# Tuning a minibinder against serine acetyltransferase

The target is serine acetyltransferase from Azospirillum, possibly a single domain of it: MQDAPRYTYRQTVAADAVRYGGGSGLGAVLKLLAGNRMFRVTFTLRSCQAANRMTGPLRKPLLTTCRLLHRWTQHSAAMDLPWETEVGPGLRILHGWGLVVNANARIGANVTLFHGVTLGQKDDLLPGGRVTHYPELGDGVWVGPHAVVIGVPIGDECIVAASTVVTKPMPRRTVVAGNPGKAVAEVTIPDIPHPAPVGDFAVTAAMAEPAAVPG

The starting binder is a 68-residue miniprotein: GLDIEREFSEEMLDLMSYNPETGQVVLRIGGGQPELLEAAVNLYAALSPEEQAEFRRQLREYEARKAS

A model of the two together, with the target as the first chain:
């Protein structure tokens, strides 16, 4: 993460905990740490980033400890979620097995990721050399099992259906399906509680024009 | 032919609605069962364009029955 965080470490962990159906208090966090391997991965990611932001002599030993723990939690949950990844508050991982996230991906607030998802980079060969694009997920995005997002922005509140391969930017509130991914339906977000506001952690994709939805 | 009440559970259909202003199916994201939403999305996405059009027609009839 290149900028100061919008949420404190405690606020971010609390927002994550709420997404797993519990409260945001210490007791809920402790229960999740004991019983939920996906929450443990996000917790150690948040801990690495908090330690990295410290100043003074304790930064290096704390960051080293957190990175070792994060290595263990990733192994225990059978997923790759590098601690450097920019992740907004309220991340929920379901099942988690085989999730692979590029370290330079950007993930917004209140995102849901299922098992087997790949957030991968895309390299373009241009006359001036290779240009690499990283995936970006807007706020409230839902990525279904085994979907692949390759170096493109996905706008706020999109649903990516299972086994979809997204190779083009998608505007907000779109259901994306197929290989290659295309818009197939609309999304609505009625009265669901979000631990973080939608739009506050949005990435570049939130600025894209809405695509026409066939049909 | 497609019969949405045979192919989709009642719980799945309750997450889906028809937007008459846009003519599109709308999926409602909520705090409910995420696996159910995922299943509904995937079943709908697997339909052909012609089946999706028929889905939209039948969904309107289903909604009318549930509203009465």
């Amino acid at each position: 993460m290149q900028d100061a965080p919008r949420y404190t470490y405690r606020q971010t962990v609390a927002a994550d905990a709420v997404r797993y159906g519990g409260g945001s208090g210490l007791g809920a966090v402790l229960k999740l740490l004991a019983g939920n391997r996906m929450f443990r991965v996000t917790f150690t990611l948040r801990s690495c980033q908090a330690a990295n932001r410290m100043t003074g002599p304790l930064r290096k030993p704390l960051l080293t400890t957190c990175r070792l723990l994060h290595r263990w939690t990733q192994h225990s949950a059978a997923m790759d979620l590098p601690w450097e990844t920019e992740v907004g508050p309220g991340l929920r991982i379901l099942h988690g097995w085989g999730l692979v996230v590029n370290a330079n991906a950007r993930i917004g607030a209140n995102v849901t990721l299922f098992h087997g998802v790949t957030l991968g980079q895309k390299d373009d060969l241009l006359p001036g050399g290779r240009v690499t694009h990283y995936p970006e997920l807007g706020d409230g995005v839902w990525v279904g099992p085994h979907a692949v997002v390759i170096g493109v922005p996905i706008g706020d509140e999109c649903i990516v259906a299972a086994s979809t391969v997204v190779t083009k930017p998608m505007p907000r509130r779109t259901v994306v399906a197929g290989n290659p991914g295309k818009a197939v339906a609309e999304v609505t977000i009625p009265d669901i509680p979000h631990p973080a506001p939608v739009g506050d952690f949005a990435v570049t994709a939130a600025m894209a024009e809405p695509a026409a939805v066939p049909g | 032919g497609l019969d949405i009440e045979r192919e989709f559970s009642e719980e799945m259909l309750d997450l889906m609605s028809y937007n008459p202003e846009t003519g599109q199916v709308v999926l409602r994201i909520g705090g409910g069962q995420p696996e159910l939403l995922e299943a509904a999305v995937n079943l709908y996405a697997a339909l052909s364009p012609e089946e999706q059009a028929e889905f939209r027609r039948q969904l309107r009839e289903y909604e009318a029955r549930k509203a009465s």

The site combines a strand edge with a neighboring, largely nonpolar surface. The binder's second strand pairs with the backbone of target E186 and T188, while its second helix lies across target L94, F114, W142, P145, I159 and A161.

All structures and outcomes here are computed, with effects on binding judged from predicted complexes rather than measured. Each mutant is built on the best design so far, the incumbent, and compared with it.

## 1. Q to L at position 24

The predicted result of Q to L at position 24 is a loss of binding. This glutamine, on the binder's second strand, rests against target E186 and V213 and hydrogen bonds to the V213 backbone. Leucine's side chain cannot make that bond, which may explain the setback, but the mutant has no reliable modelled placement to check. Glutamine stays.

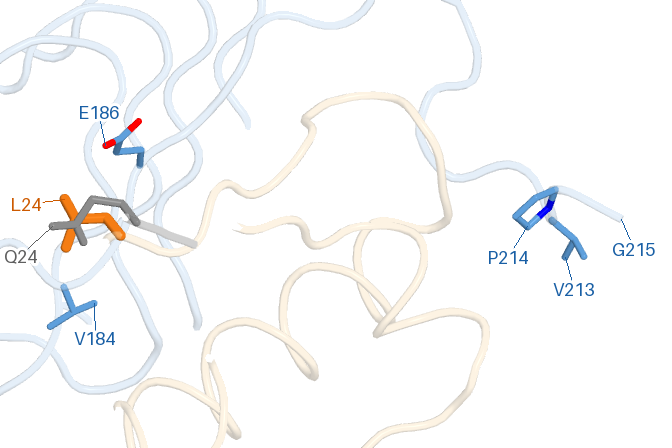
Q to L at position 24, with the old side chain gray, the new one orange, and target residues including E186 and V213 blue. Throughout, dashed lines are the polar contacts of just the one model drawn; only those that persist from model to model count as bonds in the text.

## 2. R to N at position 28

Given R to N at position 28, we'd expect binding to be about the same. At the end of the same strand, arginine touches target T188 and P190. The shorter asparagine keeps only P190, and binder V26 loses its contact with target V187. The long, charged side chain seems to add little, but with nothing gained, the incumbent keeps it.

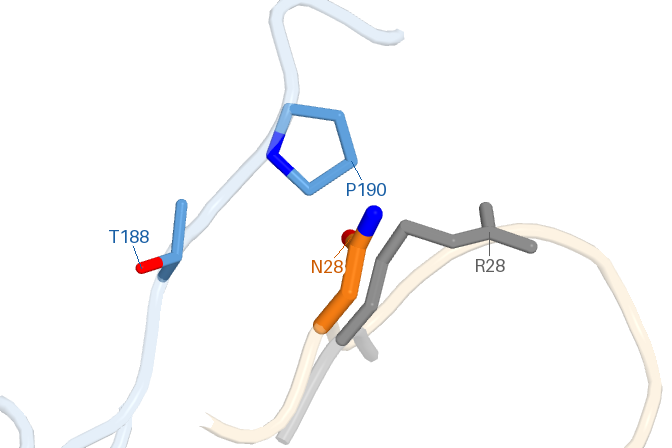
R to N at position 28, beside target T188 and P190.

## 3. V to K at position 25

For V to K at position 25, we'd expect weaker binding than the incumbent's. Valine's contact is a backbone hydrogen bond with target E186, which lysine could in principle also make, yet the mutant cannot be placed with confidence. Valine branches close to the backbone and favors strands, so it may help hold this segment in shape for pairing. The mutation is dropped.

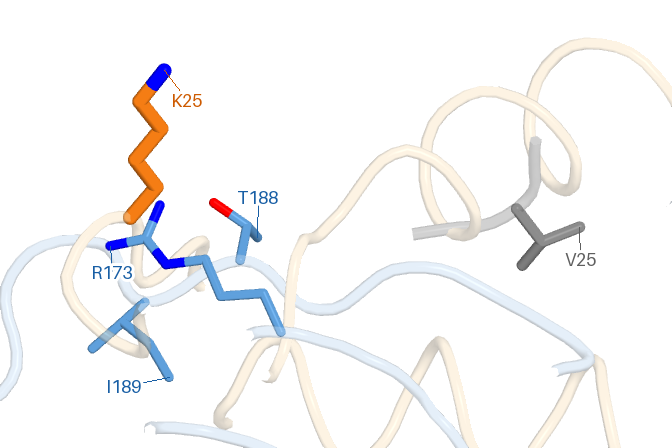
V to K at position 25, laid onto the incumbent's pose near target R173, T188 and I189.

## 4. L to A at position 27

With L to A at position 27, binding is predicted to deteriorate. This strand leucine pairs through its backbone with target E186 and T188, and its side chain leans on target V175. The alanine mutant yields no trustworthy complex. A methyl group is probably too short to cover the nonpolar surface beside the paired strands, and leucine remains.

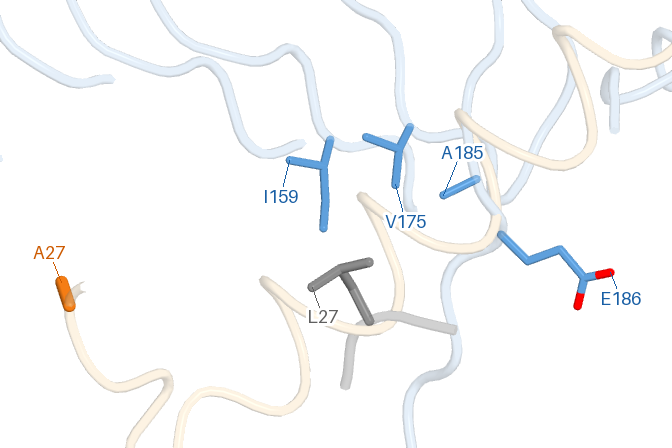
L to A at position 27, overlaid on the incumbent's pose with target I159, V175, A185 and E186.

## 5. I to A at position 29

The binder changes from I to A at position 29, and predicted binding improves. In the loop just past the strand, isoleucine presses against target I159 and V187. Alanine gives up that packing but keeps the backbone hydrogen bond with target T188.

Lost contacts do not explain a gain, though a smaller residue might let the loop settle with less strain. This mutant becomes the incumbent.

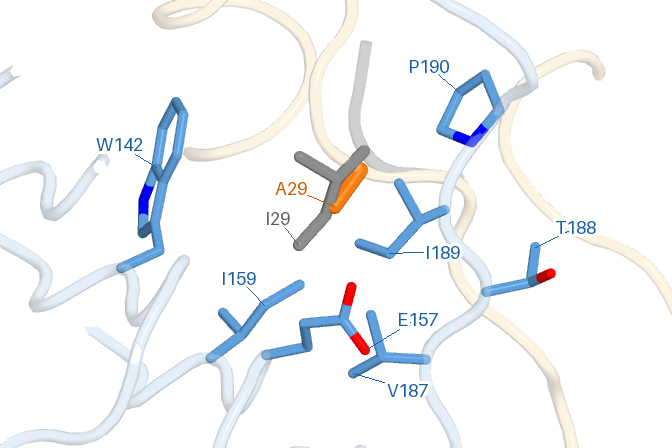
I to A at position 29, among target residues including I159, V187 and T188.

## 6. L to F at position 27

The prediction for L to F at position 27 is a gain in binding. Phenylalanine preserves the backbone pairing with target E186 and T188 and the contact with V175, and it also reaches target A185. Taken with the alanine result, this suggests that the patch rewards a larger hydrophobic side chain, which can shield more of it from water. F27 is carried forward.

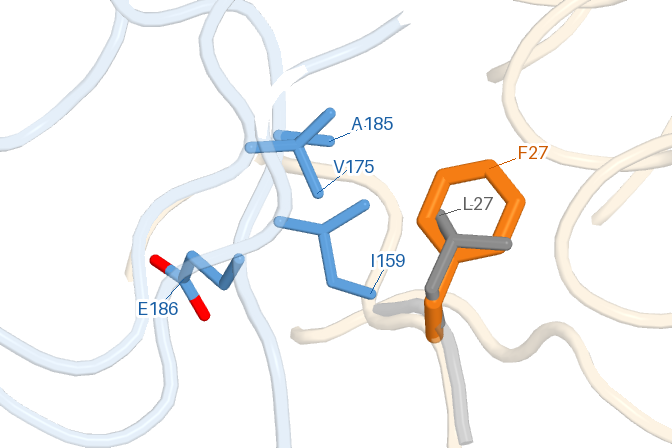
L to F at position 27, with target I159, V175, A185 and E186.

## 7. F to D at position 27

Given F to D at position 27, we'd expect greatly diminished binding. The ring that covers target V175 and A185 is gone, and no dependable pose emerges. Aspartate would put a charge against nonpolar side chains, paying to shed water with little in return, and nearby target E186 might repel it too. The incumbent keeps phenylalanine.

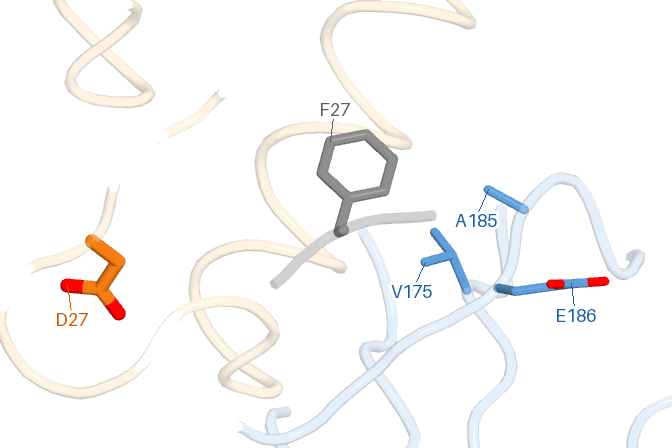
F to D at position 27, laid onto the incumbent's pose beside target V175, A185 and E186.

## 8. G to D at position 31

For G to D at position 31, we'd expect stronger binding than the incumbent's. The loop glycine only grazes target I192. Aspartate forms salt bridges with target R19 and R92, and it also packs against R92 and makes a backbone hydrogen bond to it.

The side chain that fares so poorly at position 27 has oppositely charged partners here, which is the likely source of the gain. D31 joins the incumbent.

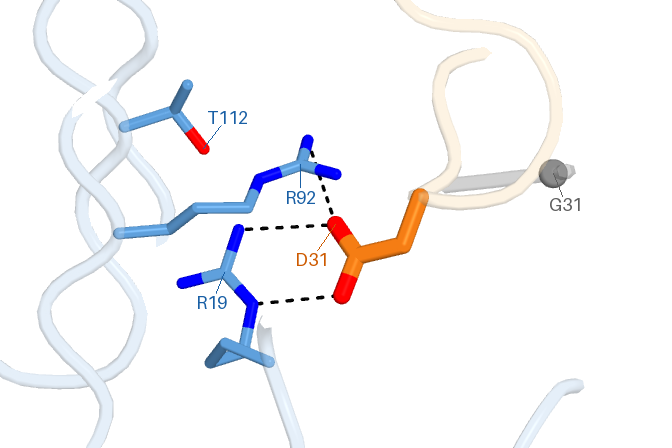
G to D at position 31, with the old binder laid onto the new pose near target R19, R92 and T112.

## 9. E to M at position 38

With E to M at position 38, binding is predicted to improve. From the binder's second helix, glutamate touches target F114 and P145. Methionine keeps those contacts and adds target W142 and G144, although binder D31 stops packing against target R92. A flexible, uncharged chain probably suits this aromatic surface better than a carboxylate does. M38 is kept.

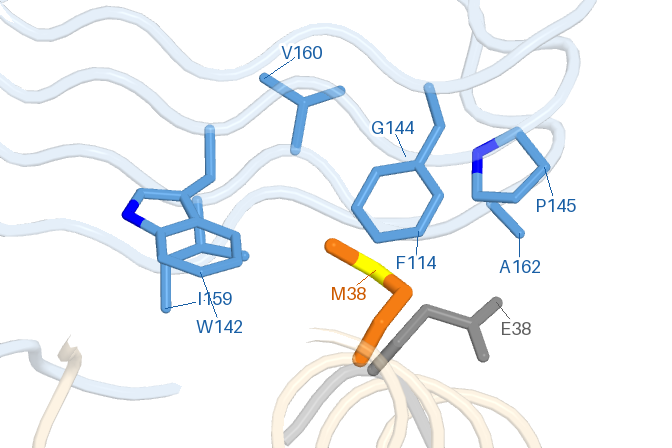
E to M at position 38, with target residues including F114, W142, G144 and P145.

## 10. Q to L at position 24

Q to L at position 24 is now applied to the updated binder, with essentially no net effect on predicted binding. In this incumbent, glutamine only packs against target E186, and leucine does likewise. Elsewhere, binder D31 trades packing against target R19 for R92.

Unlike in mutant 1, there is no hydrogen bond to target V213 to lose, which may be why the same mutation fares differently. The incumbent is unchanged.

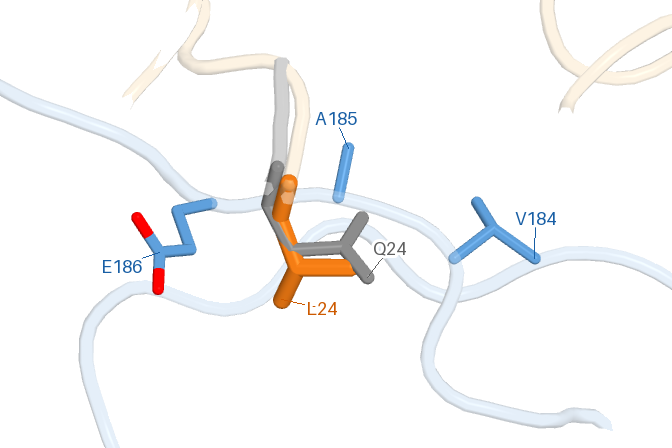
Q to L at position 24, alongside target V184, A185 and E186.

## 11. M to R at position 38

The computed verdict on M to R at position 38 is a loss of binding. Arginine still reaches target F114, W142 and P145, but it misses G144. Its long stem can imitate some of methionine's packing, while its bulky, charged tip probably fits this nonpolar patch less well. Methionine stays.

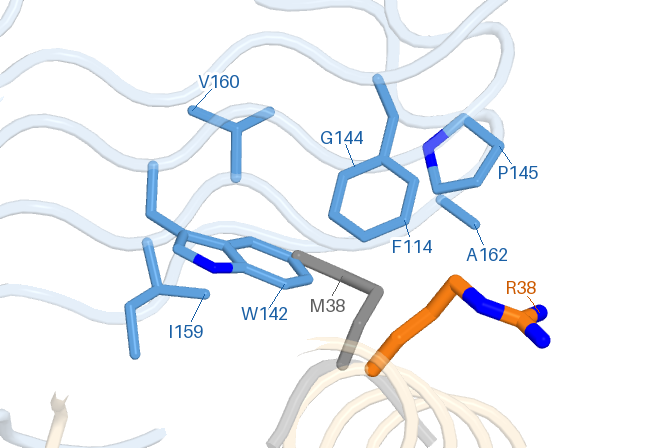
M to R at position 38, facing target residues including F114, W142, G144 and P145.

## 12. M to T at position 38

Given M to T at position 38, we'd expect binding to fall sharply. The mutant has no convincing placement, so its contacts cannot be read. Threonine is probably too short to span target F114, W142, G144 and P145 as methionine does, and its branched shape is less favorable in a helix. It is not carried forward.

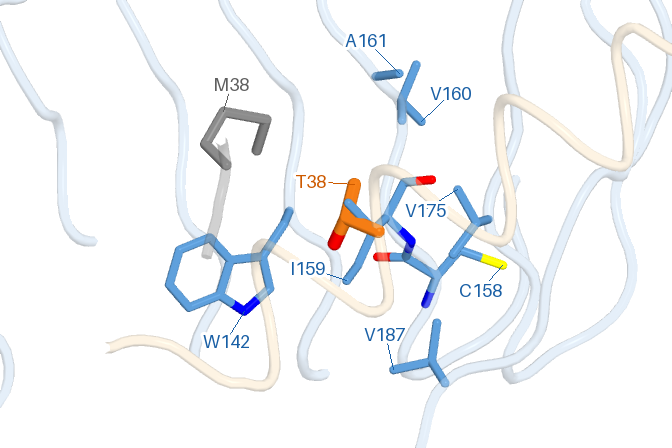
M to T at position 38, overlaid on the incumbent's pose with target residues including W142, I159 and A161.

## 13. G to D at position 30

For G to D at position 30, we'd expect binding to be stronger than the incumbent's. This loop glycine just brushes target W142, and aspartate makes only glancing contact with W142 and P190. Meanwhile, binder D31 loses its packing against target R19.

These contacts leave the gain unexplained. Replacing glycine may stiffen the loop, or extra negative charge may suit the target arginines that D31 engages. D30 enters the incumbent.

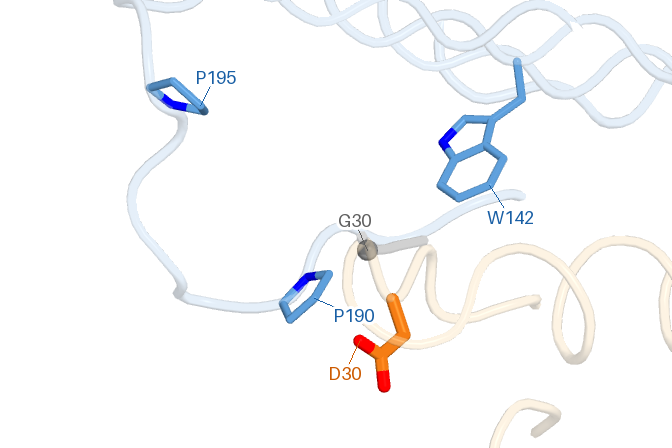
G to D at position 30, near target W142, P190 and P195.

## 14. V to Y at position 25

With V to Y at position 25, predicted binding deteriorates badly. Tyrosine retains valine's backbone hydrogen bond with target E186, so the contacts offer no reason for the drop. Since lysine also does worse here, this strand position may need a compact side chain, perhaps for the binder's own fold. Valine remains.

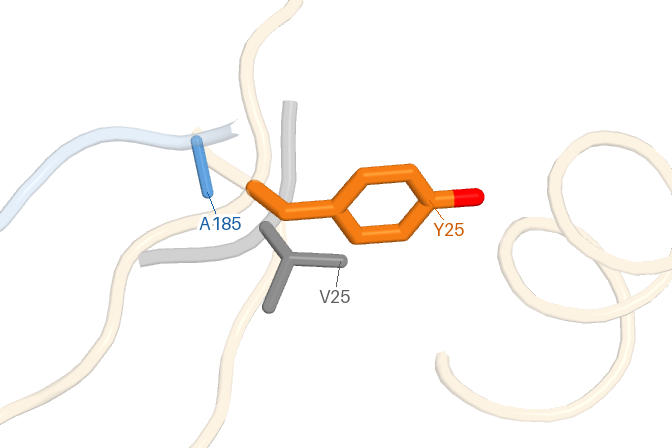
V to Y at position 25, beside target A185.

## 15. F to D at position 27

The current incumbent is changed from F to D at position 27, and the prediction is severely impaired binding. As in mutant 7, removing the ring that lies against target V175 and A185 leaves no reliable pose. The gains since made at positions 30, 31 and 38 apparently cannot make up for a charge in place of this hydrophobic contact. F27 stays.

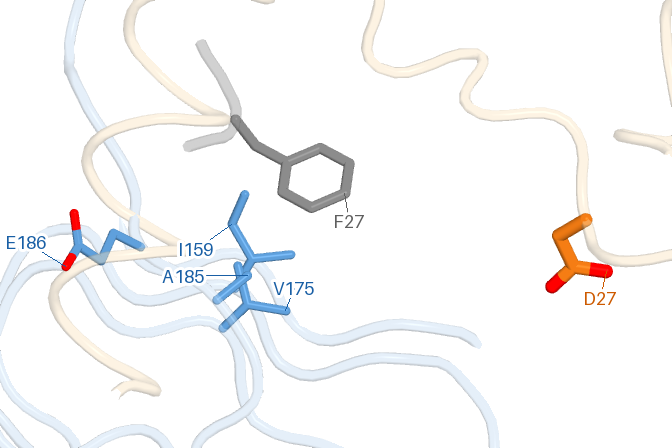
F to D at position 27, laid onto the incumbent's pose with target I159, V175, A185 and E186.

## 16. A to S at position 29

The call for A to S at position 29 is no real change in predicted binding. Serine keeps the backbone bond with target T188 and adds a hydrogen bond to target W142. That bond may only repay the cost of pulling the hydroxyl out of water. Either small residue seems to fit the loop, and the incumbent keeps alanine.

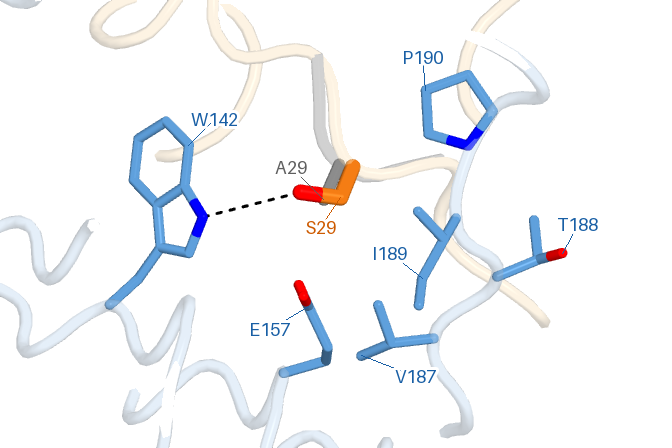
A to S at position 29, among target residues including W142 and T188.

## 17. D to S at position 31

Given D to S at position 31, we'd expect diminished binding. Serine holds on to the backbone hydrogen bond to target R92 but loses the salt bridges with R19 and R92. Binder Y44 also loses contact with target V184. With glycine and serine each trailing aspartate, negative charge looks like the useful feature here. D31 is retained.

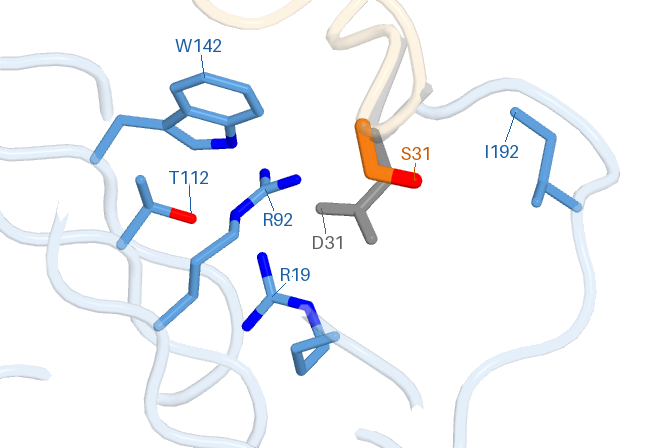
D to S at position 31, with target residues including R19 and R92.

## The best design and what the target wants

The last incumbent is the best design of the series: GLDIEREFSEEMLDLMSYNPETGQVVFRADDGQPELLMAAVNLYAALSPEEQAEFRRQLREYEARKAS

It carries L to F at position 27, I to A at position 29, G to D at positions 30 and 31, and E to M at position 38. Its predicted binding is far better than the starting binder's, and its interface is modelled with confidence.

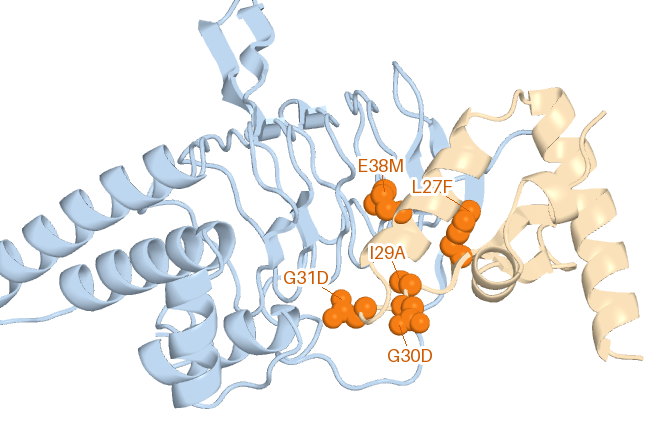
The whole final complex, with the target pale blue, the binder pale orange, and side chains that differ from the start as orange spheres.

The predictions favor a binder that pairs its backbone with target E186 and T188 and supports that pairing with hydrophobic contacts. Binder position 27 does best with a large nonpolar side chain, phenylalanine, over target V175 and A185. Position 38 does best with long, uncharged methionine against target F114, W142, G144 and P145. Binder P34, L37, V41 and Y44 supply further packing, though no mutant tests them.

In the binder's loop, the predictions favor a small residue at 29, aspartate over glycine at 30, and a negative charge at 31 to meet target R19 and R92. On the strand, valine is preferred at 25, and position 28 tolerates asparagine. Glutamine is the safer choice at 24, where it again bonds to the target V213 backbone in the final complex.

The choices the predictions argue against are lysine or tyrosine at 25, alanine or aspartate at 27, bulky isoleucine at 29, removing the charge at 31, and a charged or short, branched side chain at 38.